The surface covered by this antibody Fv comprised one face of a helix, an adjacent stretch of β-sheet and a loop on YkvR, an uncharacterized protein from Bacillus subtilis.

The target had the sequence: MKTLRLNNVTLEMAAYQEESEPKRKIAFTLNVTSETYHDIAVLLYEKTFNVEVPERDLAFRGEMTNYSTSLTNLYEPGAVSEFYIEITEIDKNADS

The starting Fv was: VH: QVQLQESGPGLVKPSQTLSLTCSFSGFSLSNGNYQVGWIRQPSGKGLEWLAYINGNDVTDYNPSLKSRLTISKDTSKNQVSLKITSVTAADTAVYFCARRLLFDPDYWGQGTLVTVSS VL: DIQMTQSTSSLSASVGDRVTITCRASQRIYKFLAWYQQKPGKAVKLLIYYAYRLESGVPSRFSGSGSGTDYTLTISSLQQEDFATYFCQQFDDLLMTFGQGTKLEIK

Computed backbone of the complex, before any changes:
Amino acid sequence: MKTLRLNNVTLEMAAYQEESEPKRKIAFTLNVTSETYHDIAVLLYEKTFNVEVPERDLAFRGEMTNYSTSLTNLYEPGAVSEFYIEITEIDKNADS
Amino acid sequence: QVQLQESGPGLVKPSQTLSLTCSFSGFSLSNGNYQVGWIRQPSGKGLEWLAYINGNDVTDYNPSLKSRLTISKDTSKNQVSLKITSVTAADTAVYFCARRLLFDPDYWGQGTLVTVSS
Amino acid sequence: DIQMTQSTSSLSASVGDRVTITCRASQRIYKFLAWYQQKPGKAVKLLIYYAYRLESGVPSRFSGSGSGTDYTLTISSLQQEDFATYFCQQFDDLLMTFGQGTKLEIK
């Protein structure tokens, strides 16, 4: 399983895809439980991220450009919600 | 300016399918970071979310109603539609269309009343 | 399911008053709570998310606070345009549930 860092928070991805054109983008899945949800949700409210995928030697500054969750009440016993997230590179020099 | 507007039938007979359309402007689902969906309020009762869809056709349904709900979109028209099958008097409500980025609907329509009656 | 209760259904106040509106959850919701303003015939407006964060474009007289099960919305100096219904919403379980609202009326 690939490791992801967002703003120095380490996450374990269940699925991962990347694109490099026209901008860098990663798409990934997190398996979220009631024990992990609150920290993940607080992180997502930051909306922009320093993204690192060490196993891919990938680092960039990005913004969340897509997300979804699965239909799961996290307080049901054994519940896992699947968060699907896309983060797209922010062009630091787009206007300069 | 972000705006959403609901369109619905006003009156639906029991056992029929209720169809709603949300037309929106000021943003697009094509970049995938917004979800548009439906929240309803029966008279004298609380609000209940129903379904959301994003630009990649990823859907999120209220589990208690999922078997009766279908949400869909037409990105070129900036429209999101909801169908509720096998309606009863319990489906009488004001239906709101709403947008969210993460977890919190930030823009809502004005609502449209749907009455289920013989 | 997490139920949200607003025990006060209506509240009377005058322009310039400090007003608080409360919302109680049936279990801890860890600040995953938003506040909304609703006026008849108008679109609902998001005021506060994550219990205390002010949505862009919302006047600074609005503030939110709370933790655990008990949350409040405060309007520090009530303006004429603030007479409306206010309701809370939680998403701690990924299922959205809403309070039934508190109507703020002119005294």
């Amino acid at each position: 399983m690939k490791t992801l860092r967002l703003n120095n928070v380490t996450l374990e991805m269940a699925a991962y895809q990347e694109e490099s054109e026209p901008k860098r983008k990663i798409a990934f899945t997190l398996n979220v439980t009631s024990e992990t949800y609150h920290d993940i949700a607080v992180l997502l409210y930051e909306k922009t991220f320093n993204v690192e995928v060490p196993e891919r030697d990938l680092a960039f500054r990005g913004e969340m450009t897509n997300y979804s969750t699965s239909l799961t009440n996290l307080y049901e016993p054994g519940a896992v919600s699947e968060f699907y997230i896309e983060i797209t590179e922010i062009d630091k020099n787009a206007d300069s | 300016q972000v705006q959403l507007q609901e369109s619905g039938p006003g009156l639906v007979k029991p056992s029929q399918t209720l169809s709603l359309t949300c037309s929106f402007s000021g943003f697009s689902l094509s970049n995938g970071n917004y979800q548009v969906g439906w929240i309803r309020q029966p008279s004298g009762k609380g609000l209940e979310w129903l379904a959301y869809i994003n630009g990649n056709d990823v859907t999120d349904y209220n589990p208690s109603l999922k078997s009766r709900l279908t949400i869909s979109k037409d990105t070129s028209k900036n429209q999101v539609s909801l169908k509720i099958t096998s309606v009863t008097a319990a489906d009488t409500a004001v239906y709101f269309c709403a947008r969210r980025l993460l977890f919190d609907p930030d823009y809502w329509g004005q609502g449209t009343l749907v009455t289920v009656s013989s | 399911d997490i139920q949200m209760t607003q025990s006060t259904s209506s509240l009377s106040a005058s322009v310039g008053d400090r007003v608080t509106i409360t919302c109680r959850a049936s279990q801890r919701i860890y600040k995953f709570l938003a506040w909304y303003q609703q006026k008849p015939g108008k679109a609902v407006k998001l005021l506060i998310y994550y219990a205390y964060r002010l949505e862009s474009g919302v006047p600074s007289r609005f503030s939110g606070s709370g933790s655990g099960t008990d949350y409040t919305l405060t309007i520090s100096s009530l303006q004429q345009e603030d007479f409306a219904t206010y309701f809370c919403q939680q998403f701690d379980d990924l299922l959205m549930t809403f309070g039934q609202g508190t109507k703020l009326e002119i005294k």

All structures were models, and computation rather than experiment decided whether a mutation strengthened, weakened or maintained binding. Numbering is sequential along each chain; antibody residues are marked VH or VL, and unmarked residues belong to YkvR.

In the starting design, which served as the first lead, VH L102, VH F103 and several VL aromatics lay against the helix, many of them around Y45. The first two VH loops hydrogen-bonded to the strand at T65 to Y67, while CDR-L3 reached Y37, H38 and the loop around Y75.

The first mutant combined VH N56E with VH Y61F, and predicted affinity was essentially unchanged. VH N56 had only grazed N66 and E86, and the glutamate sat near the like charge of E86 without evident net cost. VH position 61 remained at the fringe of L71. Neither mutation was kept.

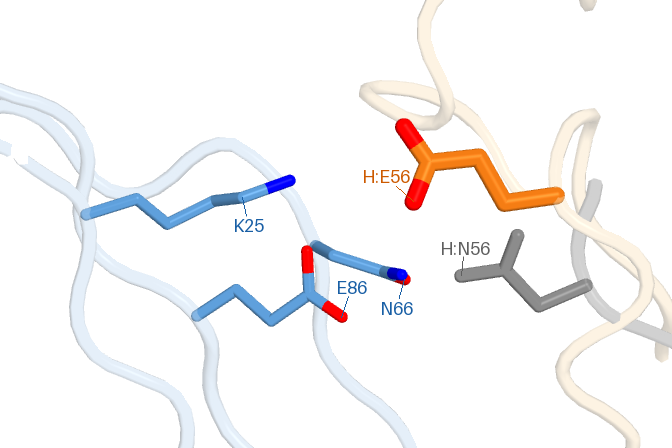
VH N56E beside K25, N66 and E86, with the old side chain in gray, the new one in orange and target residues in blue. Here and below, any dashes link polar atoms that lie close in one sampled model; the description keeps to bonds found in a majority of the models.

VH V58R had a neutral predicted effect. The valine had rested on S68, whereas arginine also hydrogen-bonded to it, lay against Y84 and formed a salt bridge with E82. The cost of desolvating and ordering a long charged side chain may have offset these additions, and the lead kept its valine.

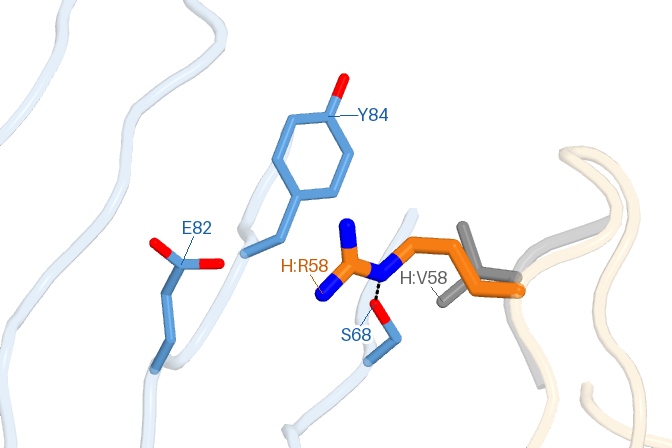
VH V58R with target residues S68, E82 and Y84.

With VH G32I, predicted affinity was lower. The glycine had lain just within reach of T65, N66 and Y67. The mutant could not be placed reliably on the target, so a poor fit of the bulky, branched isoleucine beside this strand remained conjecture.

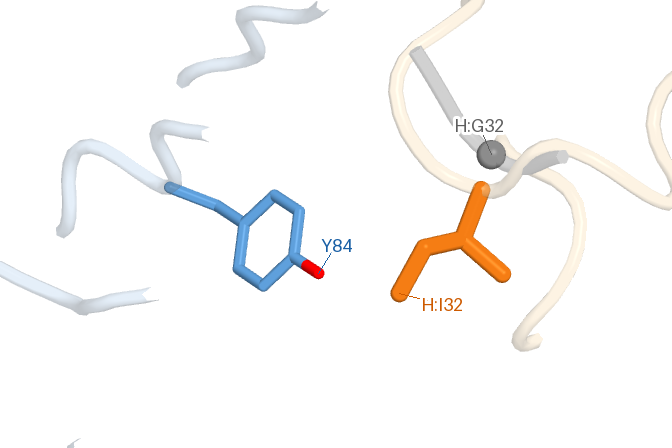
VH G32I and target Y84, with the earlier binder superimposed on the new pose.

The CDR-L3 pair VL D92L and VL D93V had a negative predicted effect. Both aspartates had contacted Y75, and VL D92 had hydrogen-bonded to H38 and Y75. Aliphatic side chains cannot supply those bonds, a plausible cause, although the mutant's pose was too uncertain to reveal its contacts.

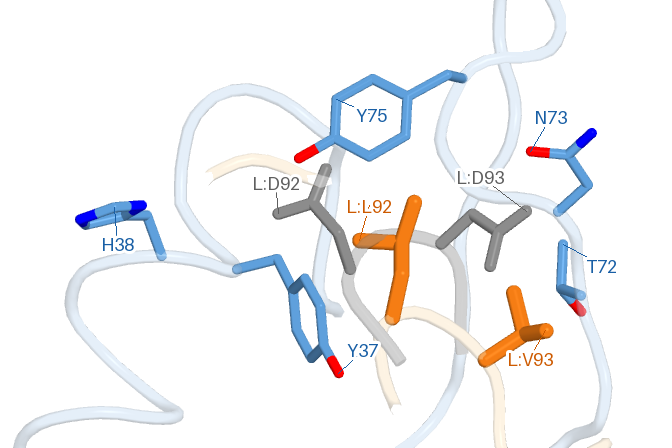
VL D92L and VL D93V with Y37, H38, T72, N73 and Y75.

Combining VH G32N, VH N33L and VL L94P left predicted affinity about level. In a shifted pose, VH N32 touched N66 and paired its backbone with that of Y67. VH L33 lay along M64 to N66, without the former backbone bond to T65. The proline retained the contact of VL L94 with L74 but exchanged Y37 and F83 for L71. Gains and losses may have cancelled, and the set was not adopted.

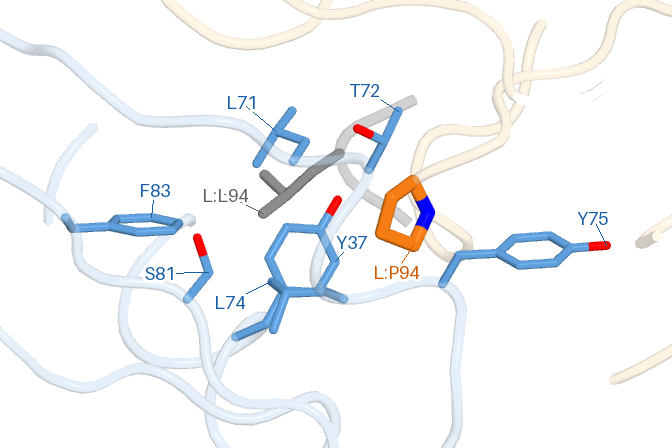
VL L94P among Y37, L71, L74, F83 and neighbouring target residues.

VH N33Y together with VH L101F made no appreciable difference to predicted affinity. VH position 33 left T65 for K47, while the phenylalanine kept the leucine's K47 contact, added Y45 and lost a backbone hydrogen bond to Y67. VH F103 and VL F32 both came away from Y45, suggesting that the added rings merely redistributed the packing.

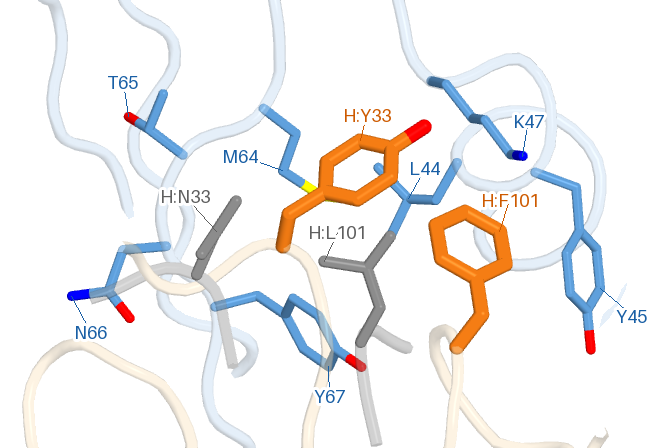
VH N33Y and VH L101F with L44, Y45, K47 and the strand from M64 to Y67.

For VH N33L alone, the predicted effect was slightly positive. Leucine still leaned on T65 but lacked the asparagine's backbone hydrogen bond to it, so the contacts offered no clear explanation for the small gain. This mutant became the current lead.

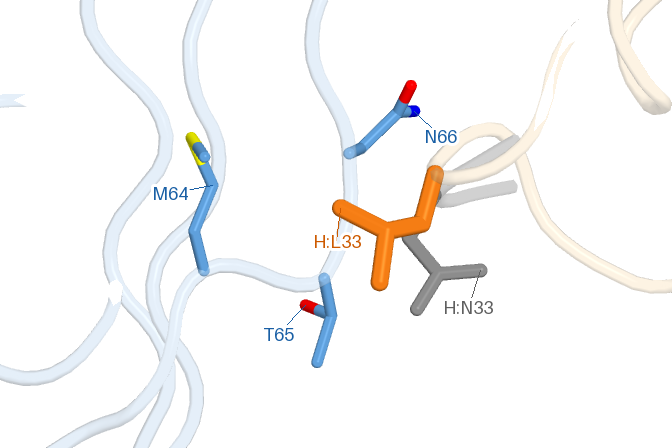
VH N33L alongside M64, T65 and N66.

Adding VH G32N to that lead preserved predicted affinity without raising it. Where glycine had skirted the strand, asparagine settled against N66, as did VH L33. Elsewhere the changes were mixed, with VH F103 reaching Y37 but VH W49 leaving L71 and VL F32 leaving Y45. The lead was unchanged.

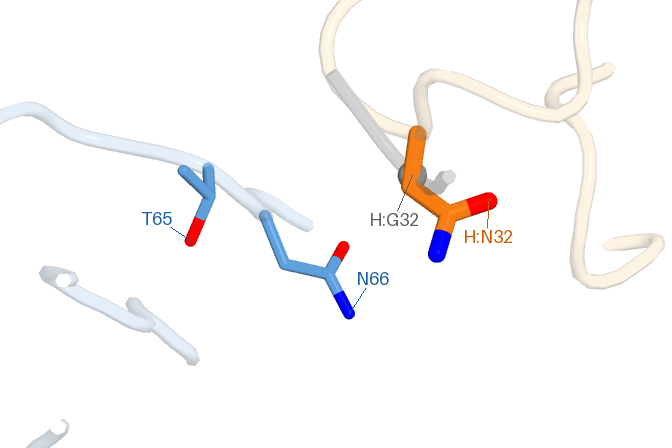
VH G32N next to T65 and N66.

The mutant carrying VL F91V and VL L94Y had much higher predicted affinity. VL position 91 kept its hydrogen bond to Y37, which used the backbone and so needed no ring. VL L94 had contacted Y37, L74 and F83, whereas tyrosine lay across L71, T72 and N73. A broad ring with a polar tip may suit this partly hydrophobic, partly polar loop, but the gain could not be assigned to either mutation alone. Both entered the current lead.

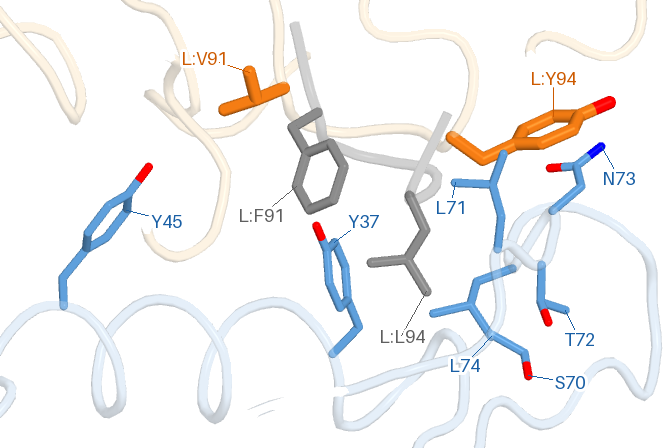
VL L94Y and VL F91V with Y37, Y45 and the loop from S70 to L74.

Predicted affinity held steady with VH N31Y. The asparagine's hydrogen bond to the T65 backbone disappeared, and tyrosine scarcely reached that residue. Either the bond contributed little or new contacts, such as VH L33 with N66, compensated. The mutation was set aside.

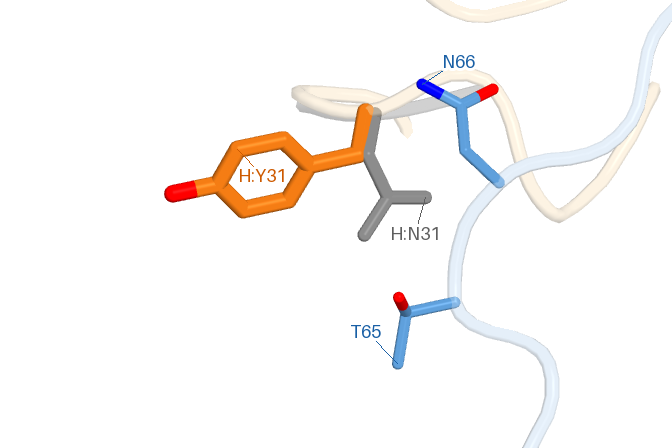
VH N31Y shown with T65 and N66.

VH G32S was neutral in its predicted effect and was not retained. In the current lead the glycine backbone hydrogen-bonded to N66, while serine only brushed N66 and Y67. The neighbouring VH L33 gained contact with N66, perhaps making up the difference.

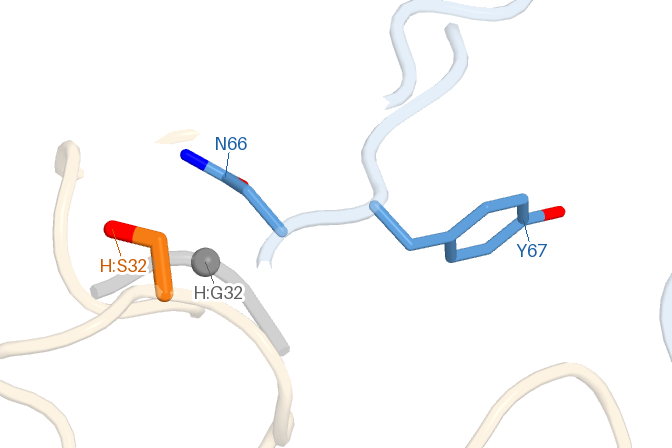
VH G32S near N66 and Y67.

Pairing VL Y94F with VL M96N lowered predicted affinity. Without its hydroxyl, the ring kept N73 but lost L71 and T72, and the backbone bond from VL V91 to Y37 also disappeared. VL position 96 had no consistent target contact before or after. Reduced coverage of the loop was one possible cause; another was that the polar asparagine unsettled CDR-L3 from within.

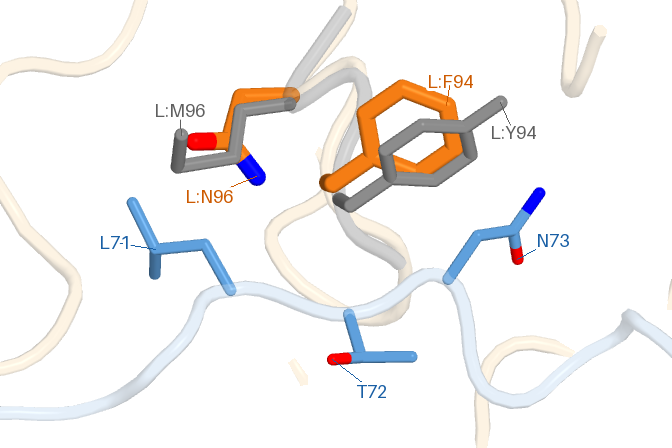
VL Y94F and VL M96N with L71, T72 and N73.

The framework mutation VL Y49V gave about the same predicted affinity as the current lead, which stayed in place. Valine still touched Y45, although VL F32 no longer did. An aromatic ring thus appeared dispensable at this position.

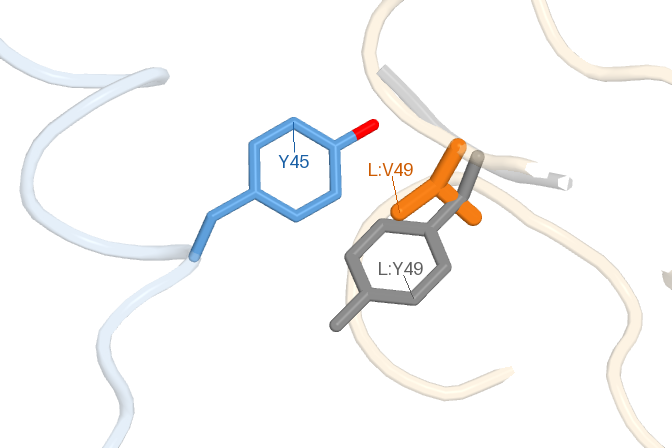
VL Y49V and target residue Y45.

For VH L102V with VL Y94S, the predicted effect was strongly negative. The leucine had spanned helix and strand, contacting L44, Y45, M64 and Y67, but the shorter valine reached only L44. Serine remained on L71 and T72 and traded N73 for Y75, with far less surface to offer than tyrosine. Both truncations probably reduced burial, although their shares could not be separated, and a new salt bridge between VL R53 and E46 did not rescue the mutant.

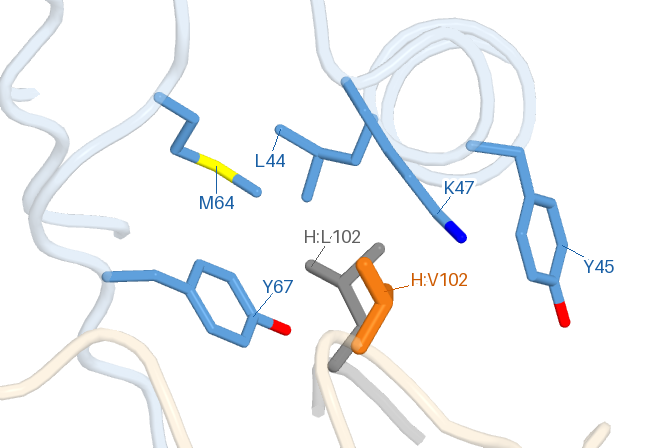
VH L102V amid L44, Y45, K47, M64 and Y67.

VL Q27L and VL Y30E together gave lower predicted affinity. Leucine made fuller contact with Y75 than glutamine had, and glutamate took the tyrosine's place against H38. Meanwhile VL F32 lost V42 and VL Y94 lost N73. Removing an aromatic partner from the histidine may have loosened this side of the interface, though neither mutation was tested alone.

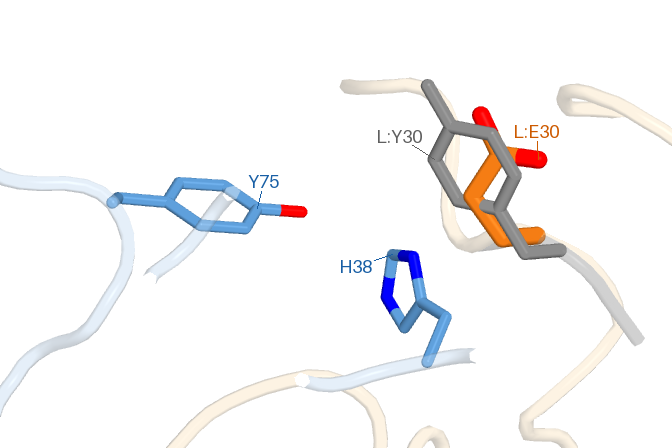
VL Y30E with H38 and Y75.

The combination of VH N31R, VH G32N and VH L101D had a positive predicted effect. Arginine exchanged a hydrogen bond to the T65 backbone for a salt bridge with E86, and aspartate turned the leucine's nonpolar contact with K47 into another salt bridge. VH N32 bonded backbone to backbone with Y67, replacing the glycine's bond to N66, while VH L33 spread onto K47, N66 and Y67. Because VH G32N alone had been neutral in an earlier lead, charge complementarity seemed a likely contributor, though the mutations may have cooperated. All three were carried into the current lead.

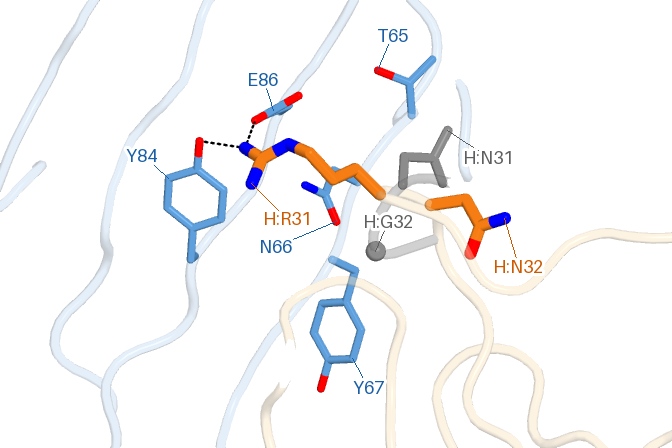
VH G32N and VH N31R with T65, N66, Y67, Y84 and E86.

With VH D60L, predicted affinity was much lower. The aspartate had contacted S70 and L71 and accepted a hydrogen bond from the L71 backbone; leucine kept only nonpolar contact with L71. CDR-H1 also rearranged, with VH R31 switching from E86 to E63 and the backbone bond of VH N32 moving from Y67 to T65. The aspartate may therefore have been a polar anchor that helped align VH along the strand.

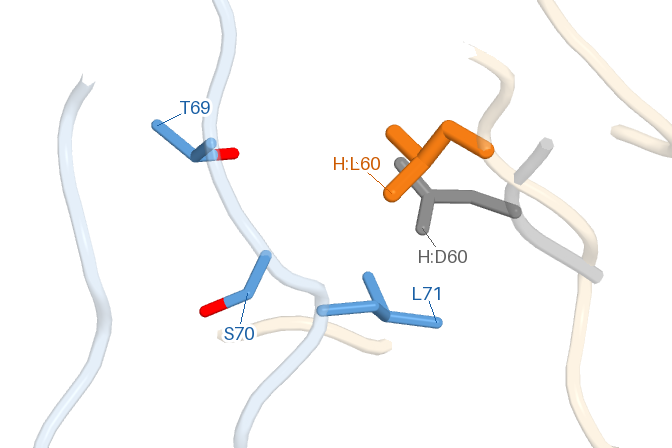
VH D60L beside T69, S70 and L71.

The best design overall carried VH N31R, VH G32N, VH N33L, VH L101D, VL F91V and VL L94Y. Its interface was modelled with confidence, and its predicted affinity was much higher than that of the starting Fv.

Its sequence was: VH: QVQLQESGPGLVKPSQTLSLTCSFSGFSLSRNLYQVGWIRQPSGKGLEWLAYINGNDVTDYNPSLKSRLTISKDTSKNQVSLKITSVTAADTAVYFCARRDLFDPDYWGQGTLVTVSS VL: DIQMTQSTSSLSASVGDRVTITCRASQRIYKFLAWYQQKPGKAVKLLIYYAYRLESGVPSRFSGSGSGTDYTLTISSLQQEDFATYFCQQVDDYLMTFGQGTKLEIK

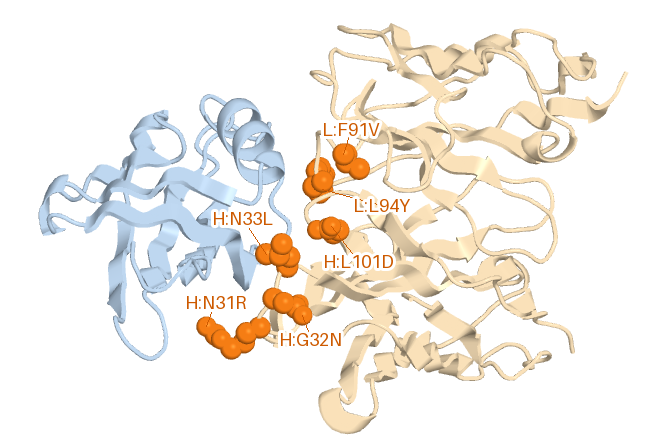
The final complex, with YkvR in pale blue, the Fv in pale orange and side chains that differ from the start as orange spheres.

Taken together, the predictions favored a hydrophobic centre flanked by well-placed polar groups. At that centre, VH position 102 appeared to need the reach of leucine to join L44 and Y45 with M64 and Y67, while VH F103 and the VL aromatics covered the helix. Along the target loop, the preferred residues were a hydrogen-bonding aspartate at VH position 60, tyrosine at VL position 94 accompanied by VL V91, and the aspartates at VL positions 92 and 93 beside Y75. Near the strand, the models favored VH L33 and the combination of VH R31 facing E86, VH N32 pairing with Y67 and VH D101 facing K47.

The changes to avoid, on the same computed evidence, were aliphatic replacements for the loop-facing aspartates and isoleucine at VH position 32. Paired mutations also cautioned against shortening VH L102 or giving up VL Y94 or VL Y30. Extra contacts alone, even the salt bridge made by VH R58, did not ensure higher predicted affinity.